Q: The target is an SRPBCC family protein from Actinomycetes, with this sequence: MAGVTVERTVRCTPEEFLALVMDAERYAKIDDKLGHIDWVHRDGDVTQFKFRSRLPGLPGPAPKVVSRMRLTPGERVDIEYAPPPHNRLVRRLSTFAASFVCEPAEDGTKVTRSVEIGFPPALRWLAEPLLRRALRRDVEREIDGAKALLERRK

The starting minibinder is: PPPPMSEEEMEEEEEREMEEFIASMAEFIAELAERIREASPEGDPDAKEEYIIYFLFYLIYLILILLP

A: The structures and outcomes here are all computed predictions, untested by experiment.

Q: Is the interaction with the target likely to be reinforced by the binder replacement P68L?

A: No, it is likely left as is, and the starting design remains the parent, meaning the best so far. The proline at the binder's tail makes no lasting contact. Leucine reaches target R92 and L93, without a clear benefit.

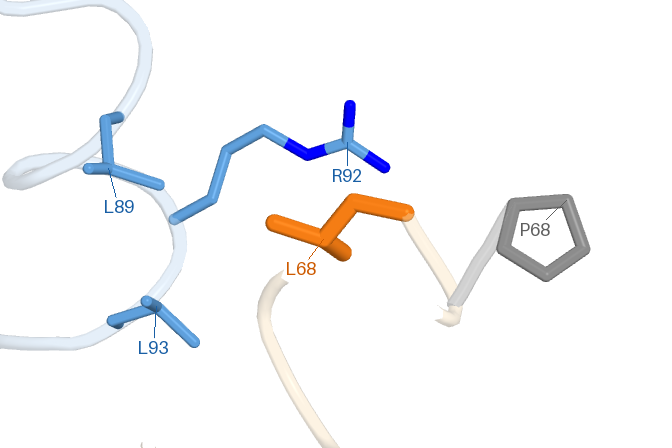
P68L is shown with the old side chain in gray, the new one in orange, and target L89, R92 and L93 in blue. Only one of the repeated predictions is pictured each time, with dashes for its possible hydrogen bonds; the discussion ignores those that don't recur across predictions.

Q: The S24E mutant and the parent are predicted to bind about equally. True or false?

A: True. Both residues lie against target P61 from helix 1. Glutamate adds a salt bridge to target R52, but the cost of drawing charges out of water may offset it.

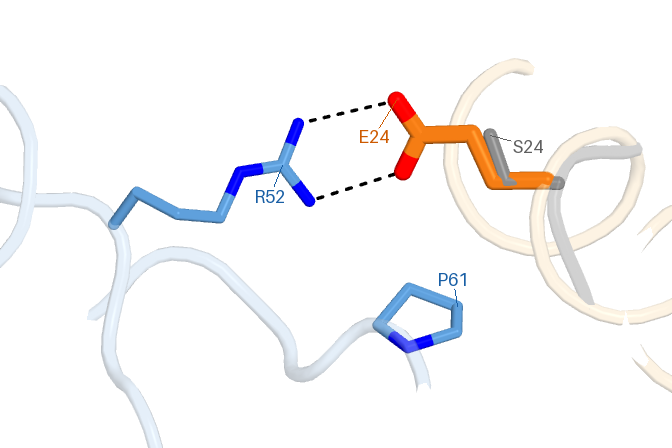
S24E is shown with target R52 and P61.

Q: Can E13D/E17F/F28N be regarded as beneficial for engaging the target?

A: No, it is predicted to be highly detrimental. In the parent's helix 1, E13 pairs with target K50, E17 with target K50 and K64, and F28 covers target P59, G60 and P61. The mutant cannot be placed reliably, so its contacts are unknown. Losing a charge and a large nonpolar surface could both matter.

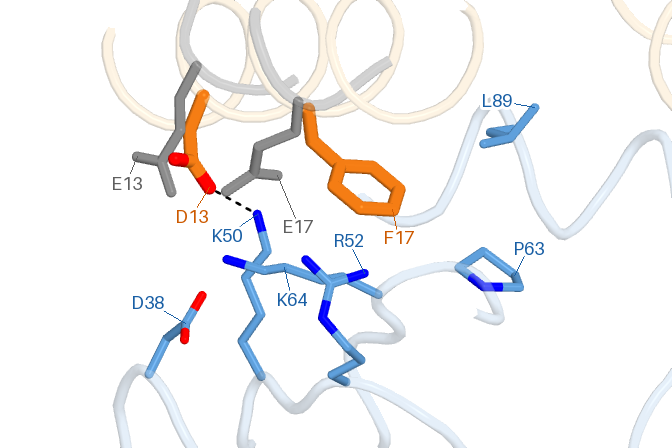
E17F and E13D are shown with target residues including D38, K50 and K64.

Q: How does E17V compare with the parent in affinity?

A: It is predicted to fall short. Valine only grazes target K50 and K64, where glutamate forms salt bridges. Those attractions seem to outweigh any repulsion from nearby target D38.

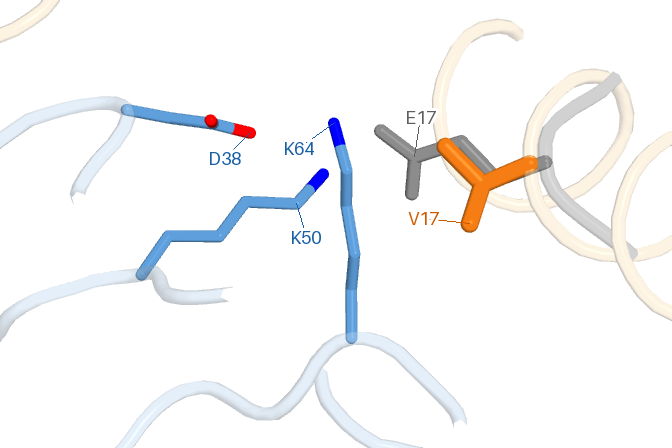
E17V is shown with target D38, K50 and K64.

Q: If we swap in F28W/I53L/Y58I, does the binder hold on any differently?

A: Yes, its predicted hold is far weaker. Binder W28 keeps phenylalanine's contacts with target P59 to P61, while position 53 in helix 2 shifts from target L130 to L126. Binder I58 loses tyrosine's contact with target G60, including a hydrogen bond to its backbone. That is a plausible cause, though no replacement is isolated.

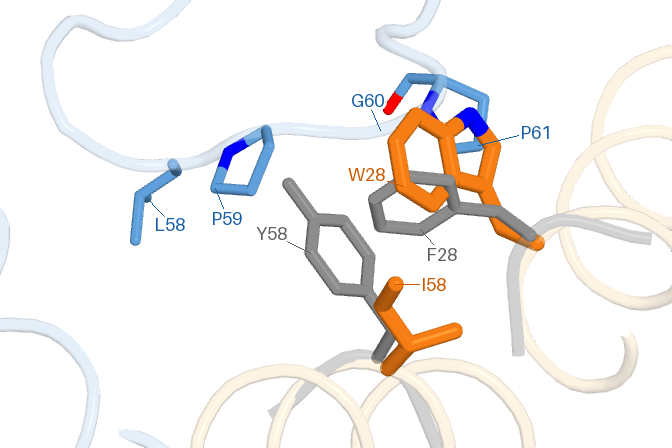
F28W and Y58I are shown with target L58, P59, G60 and P61.

Q: How does E11D/Y54V/F57V stack up against the parent on binding?

A: Behind it, by prediction. Binder D11 preserves the salt bridge to target R88. In helix 2, V54 keeps target P59 but loses L130, and V57 keeps target L123 and L126 but loses L58 and A127. Valines may be too short to cover this hydrophobic surface as the rings do.

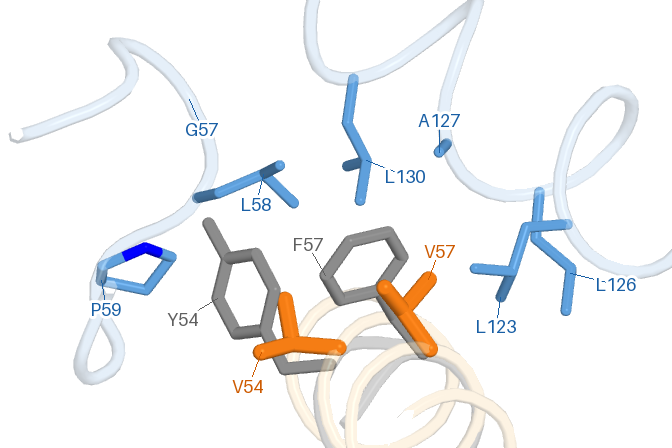
F57V and Y54V are shown with target residues including L58, P59, L123, L126 and L130.

Q: Is Y58F/I60V/I65Y likely to reinforce the interaction?

A: No, it is likely to undermine it severely. Along helix 2, F58 trades target G60 for P59, and V60 keeps target L123 but loses A122. Binder Y65 still meets target L89 and L93. Hydrogen bonds from binder 58 to target G60 and from the backbone of binder 65 to target R92 disappear. The missing hydroxyl at 58 is one suspect among several.

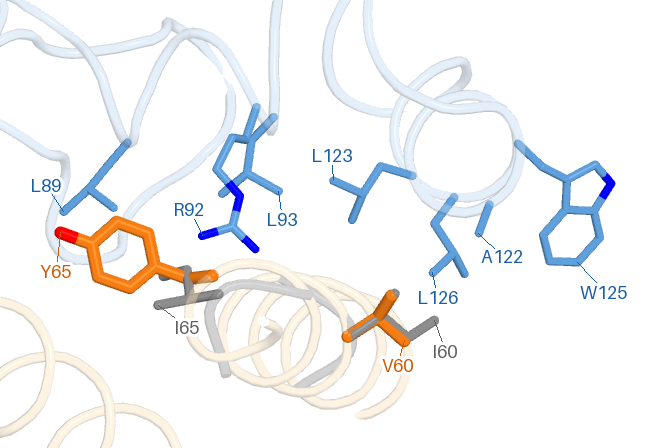
I65Y and I60V are shown with target residues including L89, R92, L93, A122 and L123.

Q: E17Y and the parent should bind about equally. True or false?

A: False; the mutant is predicted to bind worse. Tyrosine rests against target K64 and hydrogen-bonds to its backbone, but the salt bridges to target K50 and K64 are gone. Together with E17V, this suggests that the negative charge matters.

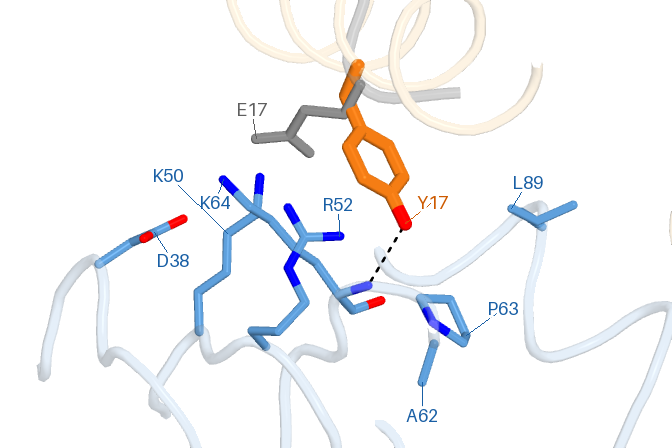
E17Y is shown with target residues including D38, K50 and K64.

Q: Can F57G/L64F/L67M be regarded as beneficial?

A: No, it is modelled as detrimental. Glycine at 57 gives up the ring's packing against target L58, L123, L126 and A127, and may also loosen helix 2. Binder F64 adds target P120 and A122 but loses the backbone hydrogen bond to target R92, which binder 67 only skims either way. The added bulk apparently cannot make up for the losses.

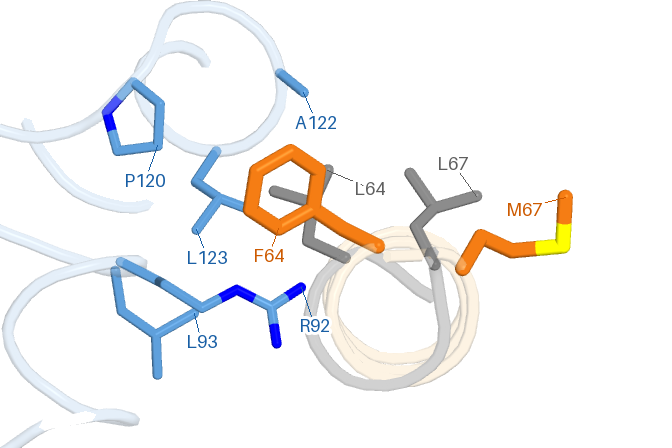
L64F and L67M are shown with target R92, L93, P120, A122 and L123.

Q: How does the affinity of F21L/L64I/I65A compare with the parent's?

A: The predictions match closely. Binder L21 retains target P61, A62 and P63 but loses L89. Binder I64 gains target P120 and loses its backbone hydrogen bond to target R92. Binder A65 keeps its own bond to that arginine but leaves target L89 and L93. Opposing effects could be cancelling.

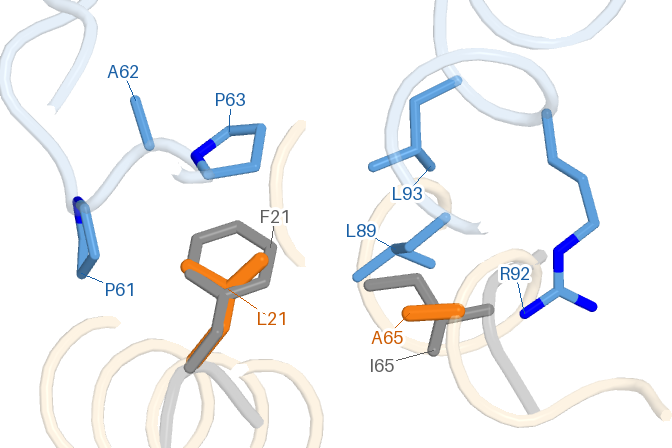
F21L and I65A are shown with target P61, A62, P63, L89, R92 and L93.

Q: With F21V swapped in, does the binder hold on any differently?

A: Not really; the predicted hold is as before. From helix 1, valine keeps target P63 but loses P61, A62 and L89. Elsewhere, binder M25 meets target P61 and binder Y58 hydrogen-bonds to the backbone of target L58, which may compensate.

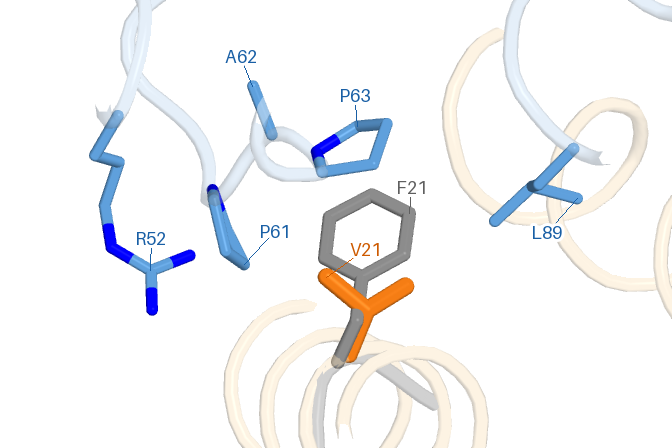
F21V is shown with target R52, P61, A62, P63 and L89.

Q: How does F21A stack up on binding?

A: It is predicted to trail the parent. Alanine leaves the target's P61 to P63 stretch and scarcely reaches its L89, while binder E17 loses its packing against target K64. A methyl group seems too small to fill this spot.

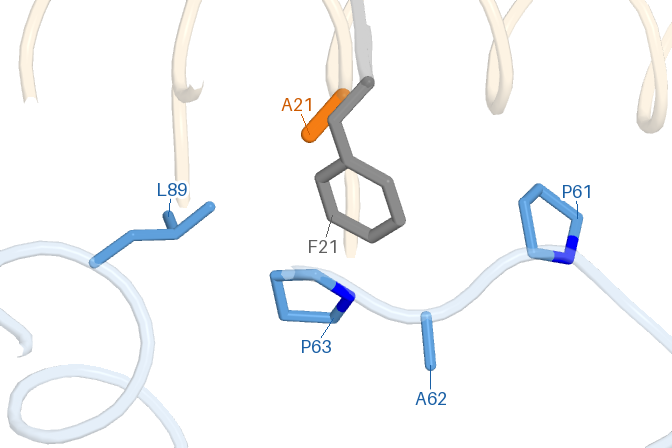
F21A is shown with target P61, A62, P63 and L89.

Q: Is the interaction likely to be reinforced by E13D/E14D/L56W?

A: No, likely undermined. Binder D13 still pairs with target K50, and W56, like leucine, only brushes target L126. The clearest change is at binder 14, which loses target H86 and a hydrogen bond to the backbone of target N87. Aspartate, a carbon shorter, may lack the reach, though it is not tried alone.

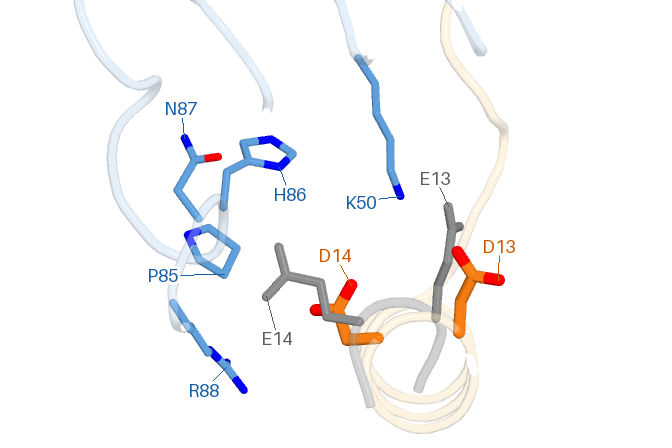
E14D and E13D are shown with target K50, P85, H86, N87 and R88.

Q: F21L alone should bind about as well as the parent. True or false?

A: False; it is predicted to bind better and becomes the new parent. Leucine keeps target P61, A62 and P63 while giving up L89, and binder Y58 gains contact with target L58. Leucine may fit this loop more comfortably than a rigid ring while covering more than valine or alanine. This also suggests that L64I/I65A cancels its benefit in the earlier mutant.

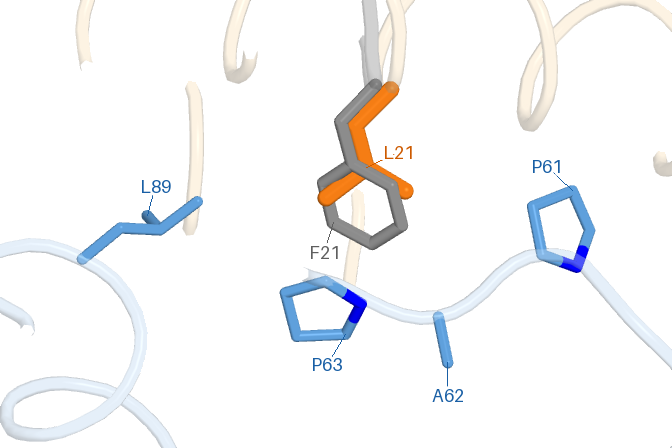
F21L is shown with target P61, A62, P63 and L89.

Q: Can I53T be regarded as beneficial on this parent?

A: No, it is predicted to be inconsequential and is not kept. Threonine, branched like isoleucine, preserves helix 2's contact with target L130, so this position seems to tolerate some polarity.

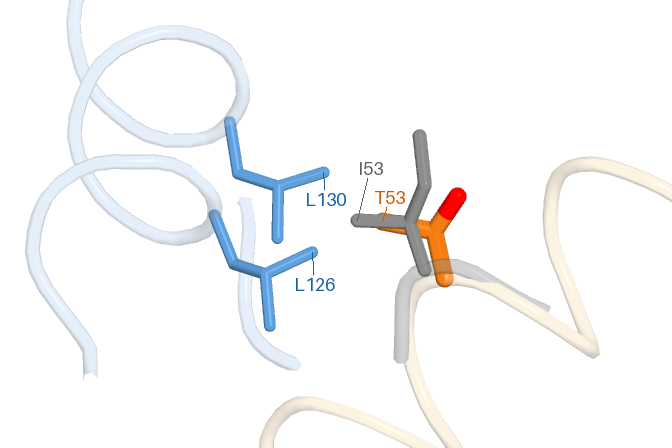
I53T is shown with target L126 and L130.

Q: How does M10V/F57Y/P68L compare with the parent in affinity?

A: It is predicted to outperform it, and all three replacements are carried forward. Binder V10 touches target H86 as well as P85, Y57 keeps phenylalanine's contacts with target L58, L123, L126 and A127, and L68 newly reaches target R92 and L93. Meanwhile binder L64 loses its backbone hydrogen bond to target R92, and binder I65 loses target L93. No single replacement can take the credit, and P68L alone makes no clear difference to the starting design.

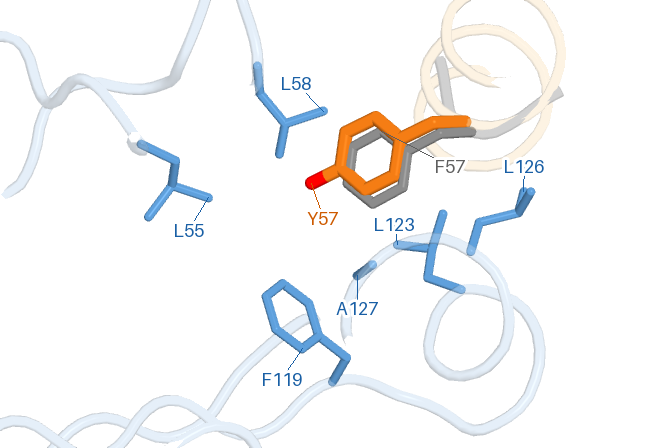
F57Y is shown with target L55, L58, F119, L123, L126 and A127.

Q: If we swap in P3A, does the binder hold on any differently?

A: Not really; the expected hold is the same, so the parent stays. Neither residue in the binder's opening loop makes lasting contact with the target.

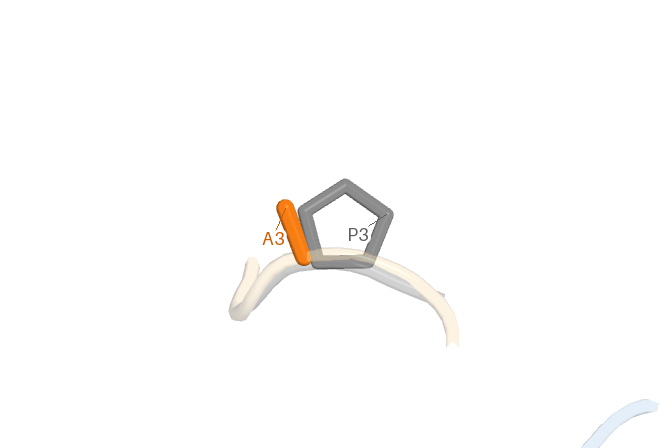
P3A is shown with no target residue close enough to draw.

Q: How does E13M/E14D/Y54S stack up against the parent?

A: It falls behind in predicted binding. Binder M13 forfeits the salt bridge to target K50. Binder D14 loses target H86 and hydrogen bonds to the backbone of target N87 and R88, while binder S54 no longer reaches target P59 or L130. Any of these losses could contribute.

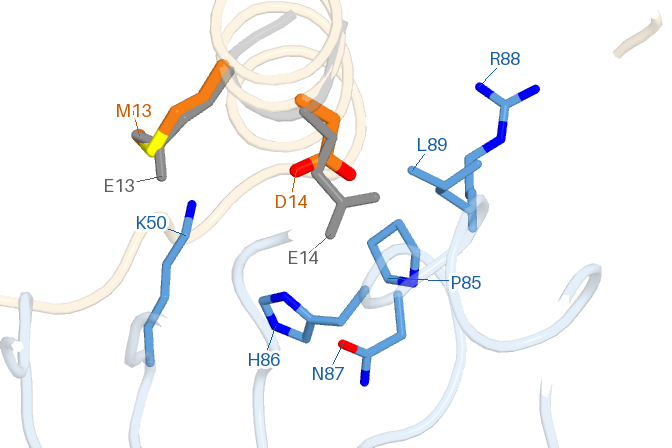
E14D and E13M are shown with target residues including K50, H86, N87 and R88.

Q: Which design comes out best overall?

A: The predictions favor the one carrying M10V/F21L/F57Y/P68L: PPPPMSEEEVEEEEEREMEELIASMAEFIAELAERIREASPEGDPDAKEEYIIYFLYYLIYLILILLL

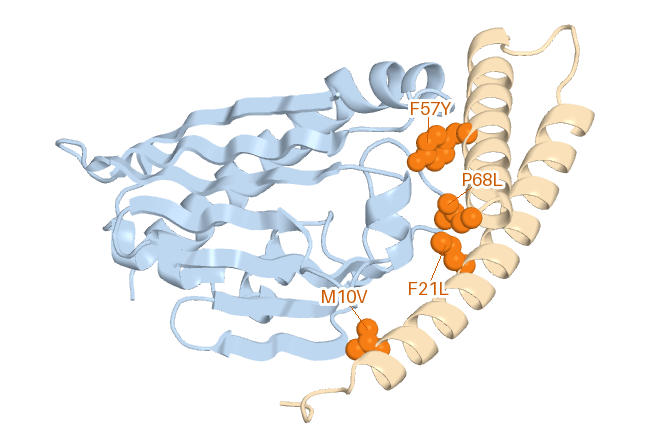
The final complex shows the target in pale blue and the binder in pale orange, with side chains that differ from the start as orange spheres.

Q: What does this target want from a binder?

A: On helix 1, the predictions favor glutamates facing the target's polar groups. The clearest case is binder E17, paired with target K50 and K64. Binder E13 at target K50 and E14 at the backbone of target N87 and R88 have support only from combined replacements. Against the target's proline-rich loop, they favor a medium-sized hydrophobic residue at binder 21, with leucine the best tried, alongside the retained F28.

On helix 2, they favor broad hydrophobic coverage: aromatic rings at binder 54 and 57 against target L58, P59 and the L123 to L130 region, and tyrosine at 58 to hydrogen-bond with target G60. Binder I60, Y61, L64, I65 and the tail's L68 extend that surface over target L89, L93 and L123. The helix 2 preferences are less certain, since they rest on combined replacements.

The predictions argue against neutral residues at binder 17 and alanine at 21, and more tentatively against shortening E14, shrinking the rings at 54 and 57, or removing the hydroxyl at 58. An extra contact, as with S24E or P68L alone, need not improve predicted binding.